Engineer: How does a small protein grip a surface where oily and aromatic side chains lie among charged ones, partly on strands and partly on loops? The target is a DUF2251 domain-containing protein from the Rhizobium/Agrobacterium group.

Its sequence is: MQNAEPLLTSISDPDSGCSVLFEDNGHVAYAYLLAADGEIIGDVWLYNVGEPPAEPAWHDKEEMPFANPREFVREDLAFEFAKQPSDIVVLWKTHEQYGPMARIYLHSRLFGILSPGAKPGWSLLAAKNGPLARKLTSNFEELPAQT

The starting minibinder, 94 residues long, is: MKLSEDELKLRIALYRLATELKAGYDDGIPNELPLVFRLTPDYTVWVNEIRFDDDDGTVIITVTLENDDGEREALEMIVDEDNNVRFREGDAAQ

Analyst: It has to cover the oily groups without stranding charges away from water or a partner. All structures and binding effects here are computed, with no experimental test. Each mutant is built on and compared with the template, meaning the best design so far, and every swap is in the binder.

Engineer: Is the binder worse after R16I?

Analyst: Yes, it is predicted to bind worse. Arg16, on the binder's first helix, rests against target Tyr30. Isoleucine lacks its reach and charge, either of which may matter, but the mutant has no reliable bound model to examine.

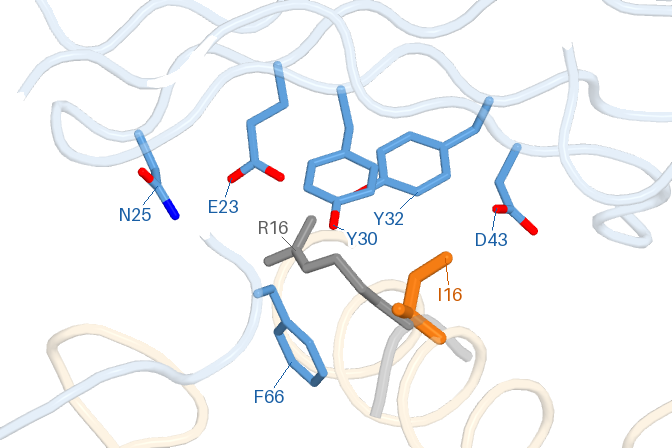
R16I near target Tyr30 and Asp43, with the old side chain gray, the new one orange and target residues blue. In every panel, a dashed line is a polar contact in that particular model; the description keeps to bonds found in a majority of the models.

Engineer: True or false: E5Y, F37Y and R38E together would boost affinity.

Analyst: False; predicted affinity drops sharply. In the template, binder Glu5 meets target Leu8, Phe37 meets target Trp58, and Arg38 grazes target Lys61 and Glu62. Reversing a charge near Glu62 could cause repulsion, but the mutant's placement is uncertain and no single swap can be blamed.

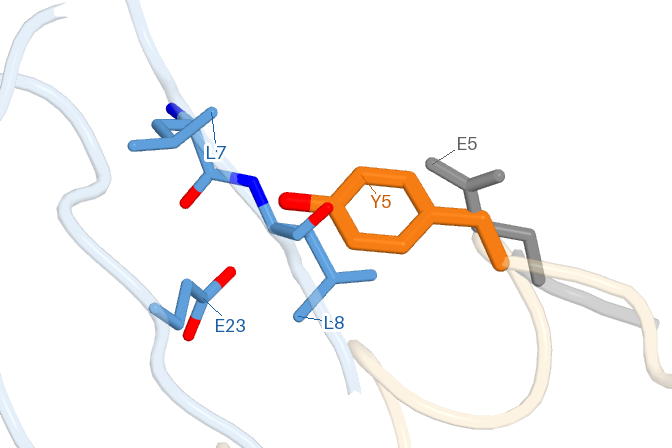
E5Y near target Leu8, with the mutant overlaid on the template's pose.

Engineer: How does Y15S stack up against the template?

Analyst: Far behind it in predicted binding. Binder Tyr15 lies against target Tyr32 and Ile40 and hydrogen-bonds to target Asp43. Serine keeps a hydroxyl but probably cannot span that distance or replace the ring's surface. No convincing complex emerges.

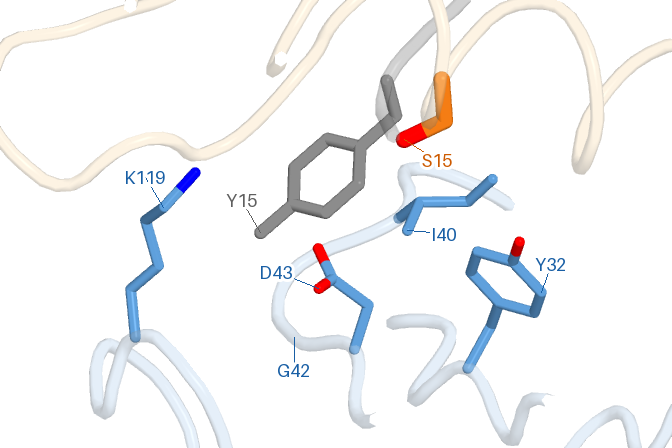
Y15S beside target Tyr32, Ile40 and Asp43.

Engineer: Does A13G with R16D improve complementarity?

Analyst: No, modeled binding worsens greatly, leaving no dependable arrangement. Binder Ala13 has no steady contact, though glycine could loosen its helix. Aspartate replaces the arginine lying on target Tyr30 with a short, negative side chain, plausibly a poor match for the acidic residues nearby.

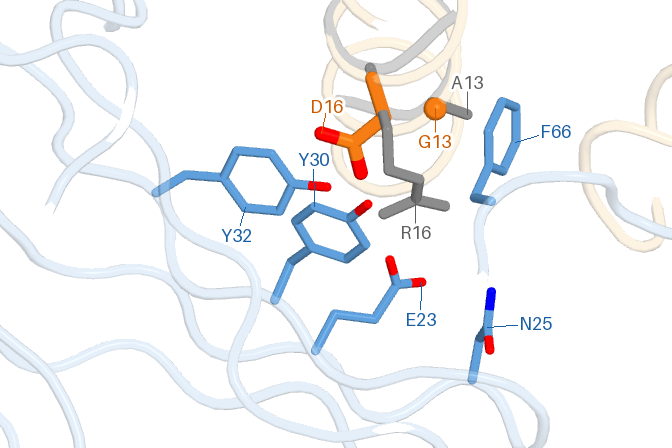
R16D and A13G overlaid on the template's pose, near target Glu23, Tyr30 and Tyr32.

Engineer: Is binding weaker after M1H, Y15H and E89P?

Analyst: Yes, much weaker by prediction, with no trustworthy docking. Binder Met1 only brushes target Asp37, and binder Glu89 has no regular partner. Histidine may fail to reproduce Tyr15's packing and its bond to target Asp43, while proline could disrupt the binder's fifth strand. Their effects cannot be separated.

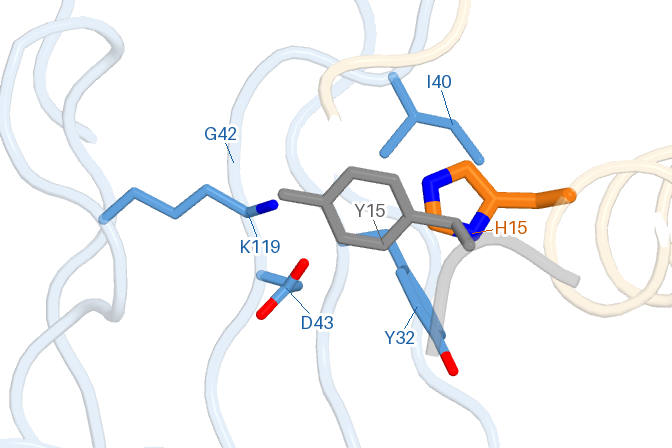
Y15H beside target Tyr32, Ile40 and Asp43.

Engineer: True or false: A23D would raise affinity.

Analyst: True, predicted affinity goes up, and this mutant becomes the template. Neither alanine nor aspartate here touches the target consistently. Elsewhere, binder Glu20, Val36 and Trp46 gain contacts with target Leu132, His59 and Lys61, respectively. The benefit may be indirect; the contacts don't show how it arises.

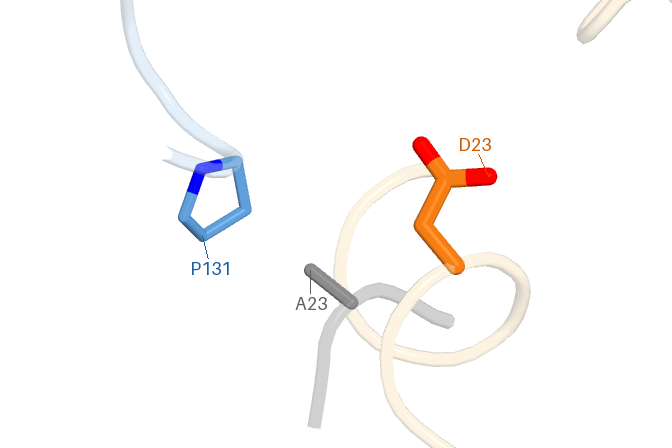
A23D with target Pro131.

Engineer: Where does a mutant with K9G, L21A and D82A stand?

Analyst: Behind the template, the predictions say. Binder Lys9 and Leu21 give up their contacts with target Leu8 and Trp58, respectively, and binder position 82 loses a backbone hydrogen bond to target Lys119. Trimming these side chains probably leaves too little surface in contact.

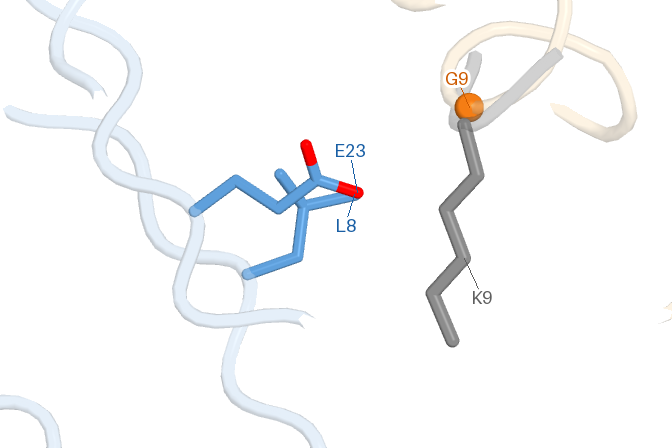
K9G near target Leu8 and Glu23.

Engineer: Does T40Y make for a better fit?

Analyst: No, computed binding worsens. Binder Thr40 skims target Met64, whereas tyrosine finds no lasting partner. The binder shifts and makes some new contacts, but its Arg16 and Leu17 leave target Phe66, and Leu17 also leaves target Trp58. The ring may be too bulky for the earlier arrangement.

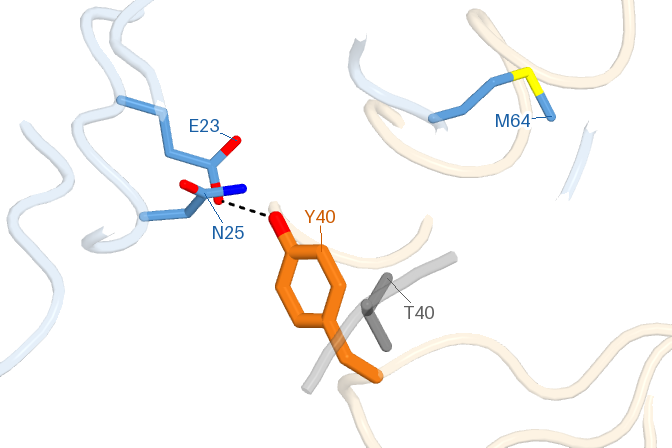
T40Y with target Glu23, Asn25 and Met64.

Engineer: Do P30S, V36I and T40V make it a worse binder?

Analyst: Yes, it is expected to bind worse. Binder Pro30 loses target Trp58, and position 40 loses its faint touch on target Met64. Binder Val36 makes backbone-to-backbone hydrogen bonds with the target loop from Trp58 to Asp60, and these vanish as the binder repositions. That lost pairing may contribute, though any of the swaps could trigger the move.

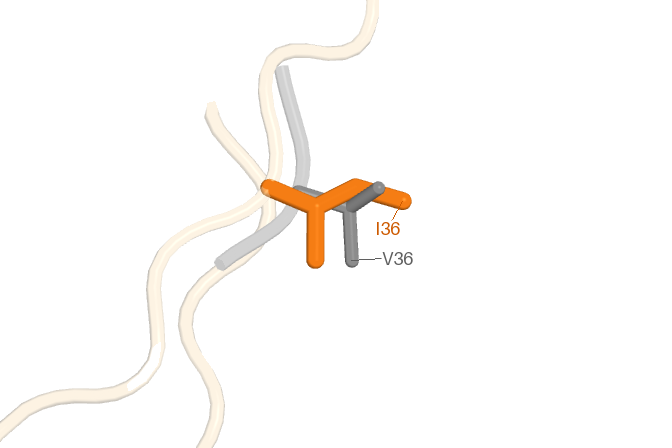
V36I with the old binder overlaid on the new pose and no target residue close enough to draw.

Engineer: True or false: I12V plus E20T would strengthen binding.

Analyst: True, modeled affinity rises, and both swaps join A23D in the template. Binder Val12 keeps target Tyr32 and trades target Leu21 and Glu23 for Ile40. Binder Thr20 keeps target Phe66 but releases Leu132, while binder Tyr15 gains a hydrogen bond to the backbone of target Gly42. Smaller, neutral side chains may let the helix settle better, but neither swap is tested alone.

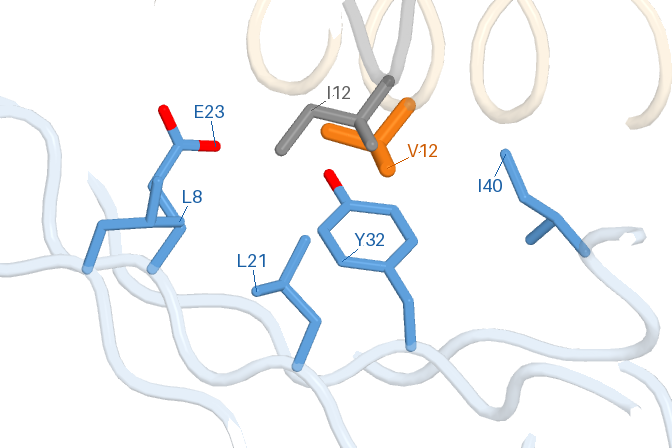
I12V among target Leu21, Tyr32 and Ile40.

Engineer: How does E32D compare with the template?

Analyst: Roughly level in predicted binding, so it is not kept. Binder Glu32 has a backbone hydrogen bond to target His59, and aspartate also bonds to that histidine. With charge and partner preserved, this loop position seems to tolerate shortening.

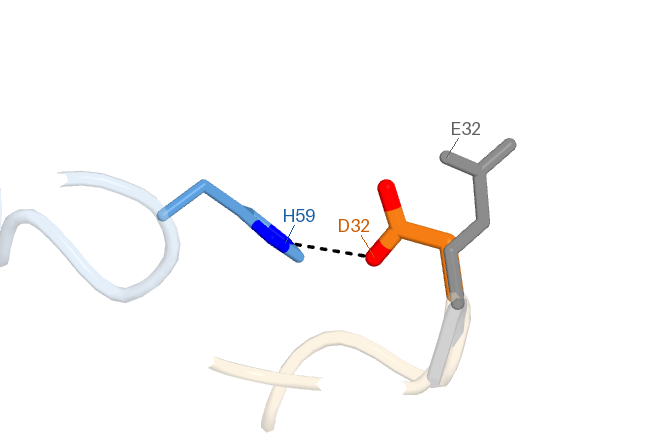
E32D beside target His59.

Engineer: Do R11K, I29K and F37Y improve the interface?

Analyst: Yes, computed binding improves, and all three enter the template. Binder Lys11 lies against target Ile40, which arginine only grazes, and hydrogen-bonds to the backbone of target Gly38. Binder Lys29 preserves isoleucine's contact with target Trp58. Binder Tyr37 keeps target Trp58 and Pro65, exchanges Phe66 for Met64, and adds a hydrogen bond to the Trp58 backbone.

The binder also shifts, restoring its Tyr15 bond to target Asp43. Pairing polar backbone groups while keeping nonpolar contact plausibly helps, but the credit belongs to the set. F37Y also appears in the poorly faring mutant with E5Y and R38E, so a group's result is no verdict on each member.

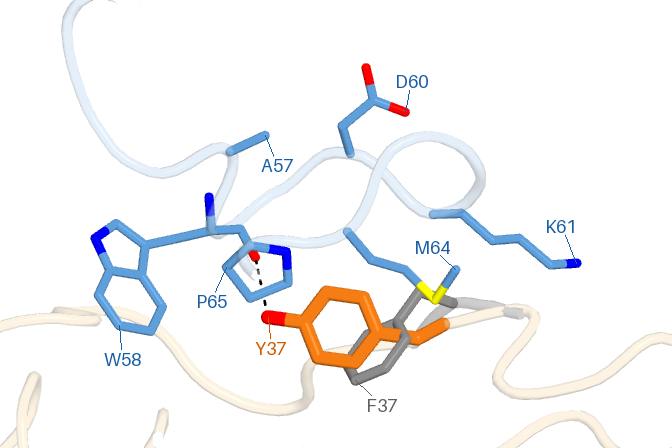
F37Y near target Trp58, Met64 and Pro65, with the old binder overlaid on the new pose.

Engineer: Does R16Y leave the binder worse off?

Analyst: Yes, far worse in the predictions. In this template, binder Arg16 lies against target Tyr30 and Phe66 and forms a salt bridge with target Asp43. Tyrosine offers a ring to those aromatics but no positive charge for the acid, a likely cost, although its own contacts cannot be placed reliably.

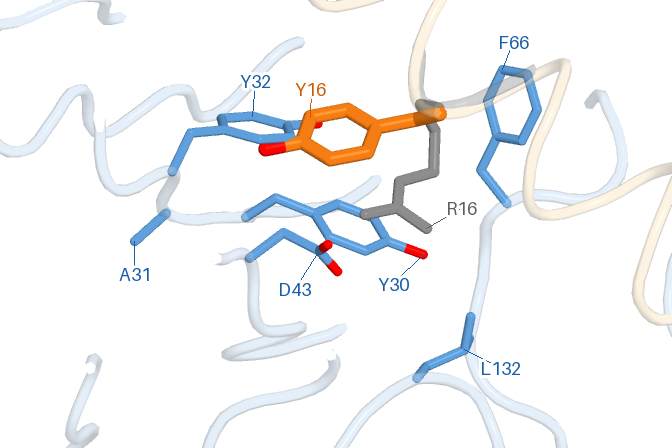
R16Y overlaid on the template's pose, near target Tyr30, Asp43 and Phe66.

Engineer: True or false: R16H with N83R would increase affinity.

Analyst: False; expected affinity goes down. Binder position 83 keeps its backbone hydrogen bond to target Lys119. In a shifted complex, binder His16 touches target Tyr30, Met64 and Pro65 and hydrogen-bonds to Tyr32, but the Asp43 salt bridge is gone. Like the other replacements at 16, this suggests that arginine's combination of length and charge matters.

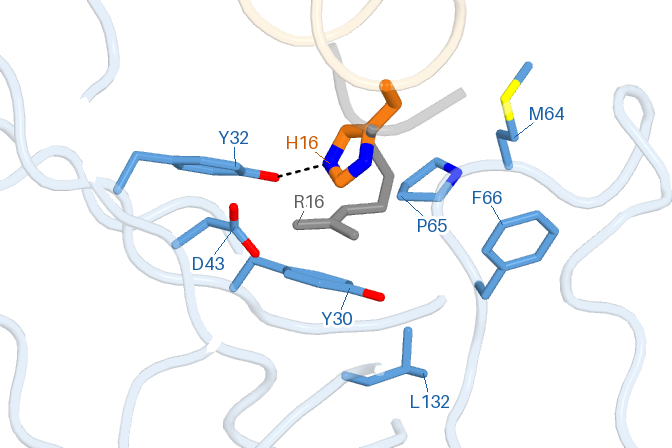
R16H among target Tyr30, Tyr32, Asp43 and Met64.

Engineer: How does the combination of V12L, Y15H and T20P measure up?

Analyst: Far behind the template, as modeled. The binder moves, and although its Leu12 adds target Ile40, its His15 loses target Tyr32 and Asp43. Binder Pro20 retains target Trp58 but loses Pro65 and Phe66. Proline also lacks the amide hydrogen that helices use for bonding, so distortion may compound the loss of tyrosine.

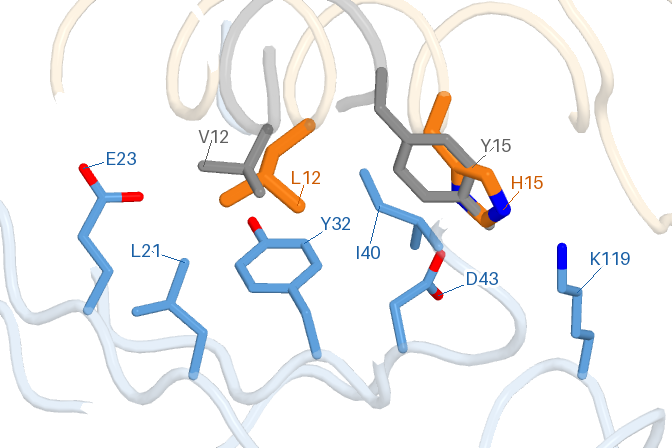
Y15H and V12L near target Leu21, Tyr32, Ile40 and Asp43.

Engineer: Do L17D and R38K improve complementarity?

Analyst: No, predicted binding worsens severely, and no credible complex is found. Binder Leu17 covers target Phe66, where burying aspartate would probably be costly. Binder Arg38 pairs its backbone with target Lys61 and forms a salt bridge with target Glu62. Lysine could in principle do both, making L17D the likelier cause, though that is unproven.

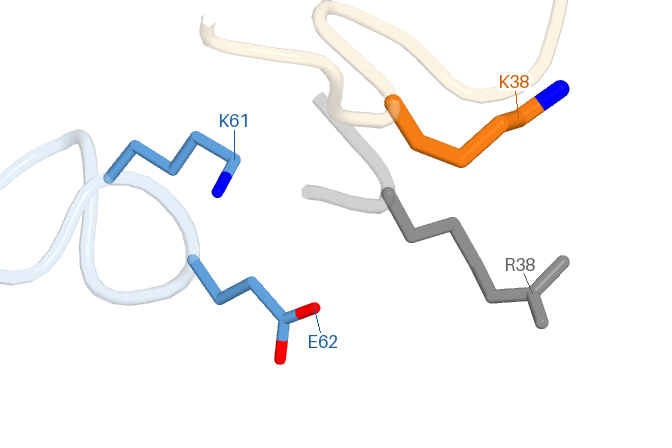
R38K beside target Lys61 and Glu62.

Engineer: Which design comes out best overall?

Analyst: The one carrying R11K, I12V, E20T, A23D, I29K and F37Y. It is predicted to bind far better than the start, with a confidently modeled interface.

Its sequence is: MKLSEDELKLKVALYRLATTLKDGYDDGKPNELPLVYRLTPDYTVWVNEIRFDDDDGTVIITVTLENDDGEREALEMIVDEDNNVRFREGDAAQ

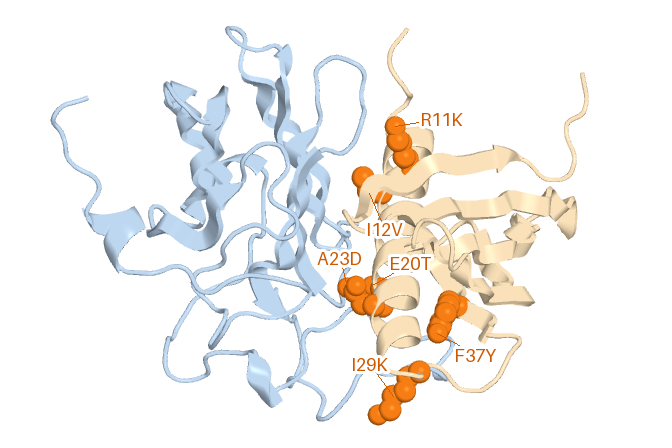
The final complex, with the target pale blue, the binder pale orange and side chains that differ from the start as orange spheres.

Engineer: What does this target want from a binder?

Analyst: The predictions favor a helix presenting Tyr15 and Arg16, which combine packing against target aromatics with a hydrogen bond and a salt bridge to target Asp43. Around them, the favored helix has compact Val12 on target Leu21 and Tyr32, uncharged Leu17 and Thr20 on target Phe66, and Lys11 reaching the backbone of target Gly38.

They also favor a binder strand running along the target's Trp58 loop, with an aromatic able to hydrogen-bond at 37 and a positive side chain at 38 facing target Glu62. Binder Asp23 helps predicted binding without a steady contact. Avoid replacing binder Tyr15 or Arg16, or putting a bulky ring at 40. On the less certain evidence of grouped swaps, also avoid acids at 16, 17 or 38, glycine or proline in the contact helix, and changes that pull the strand off the target loop.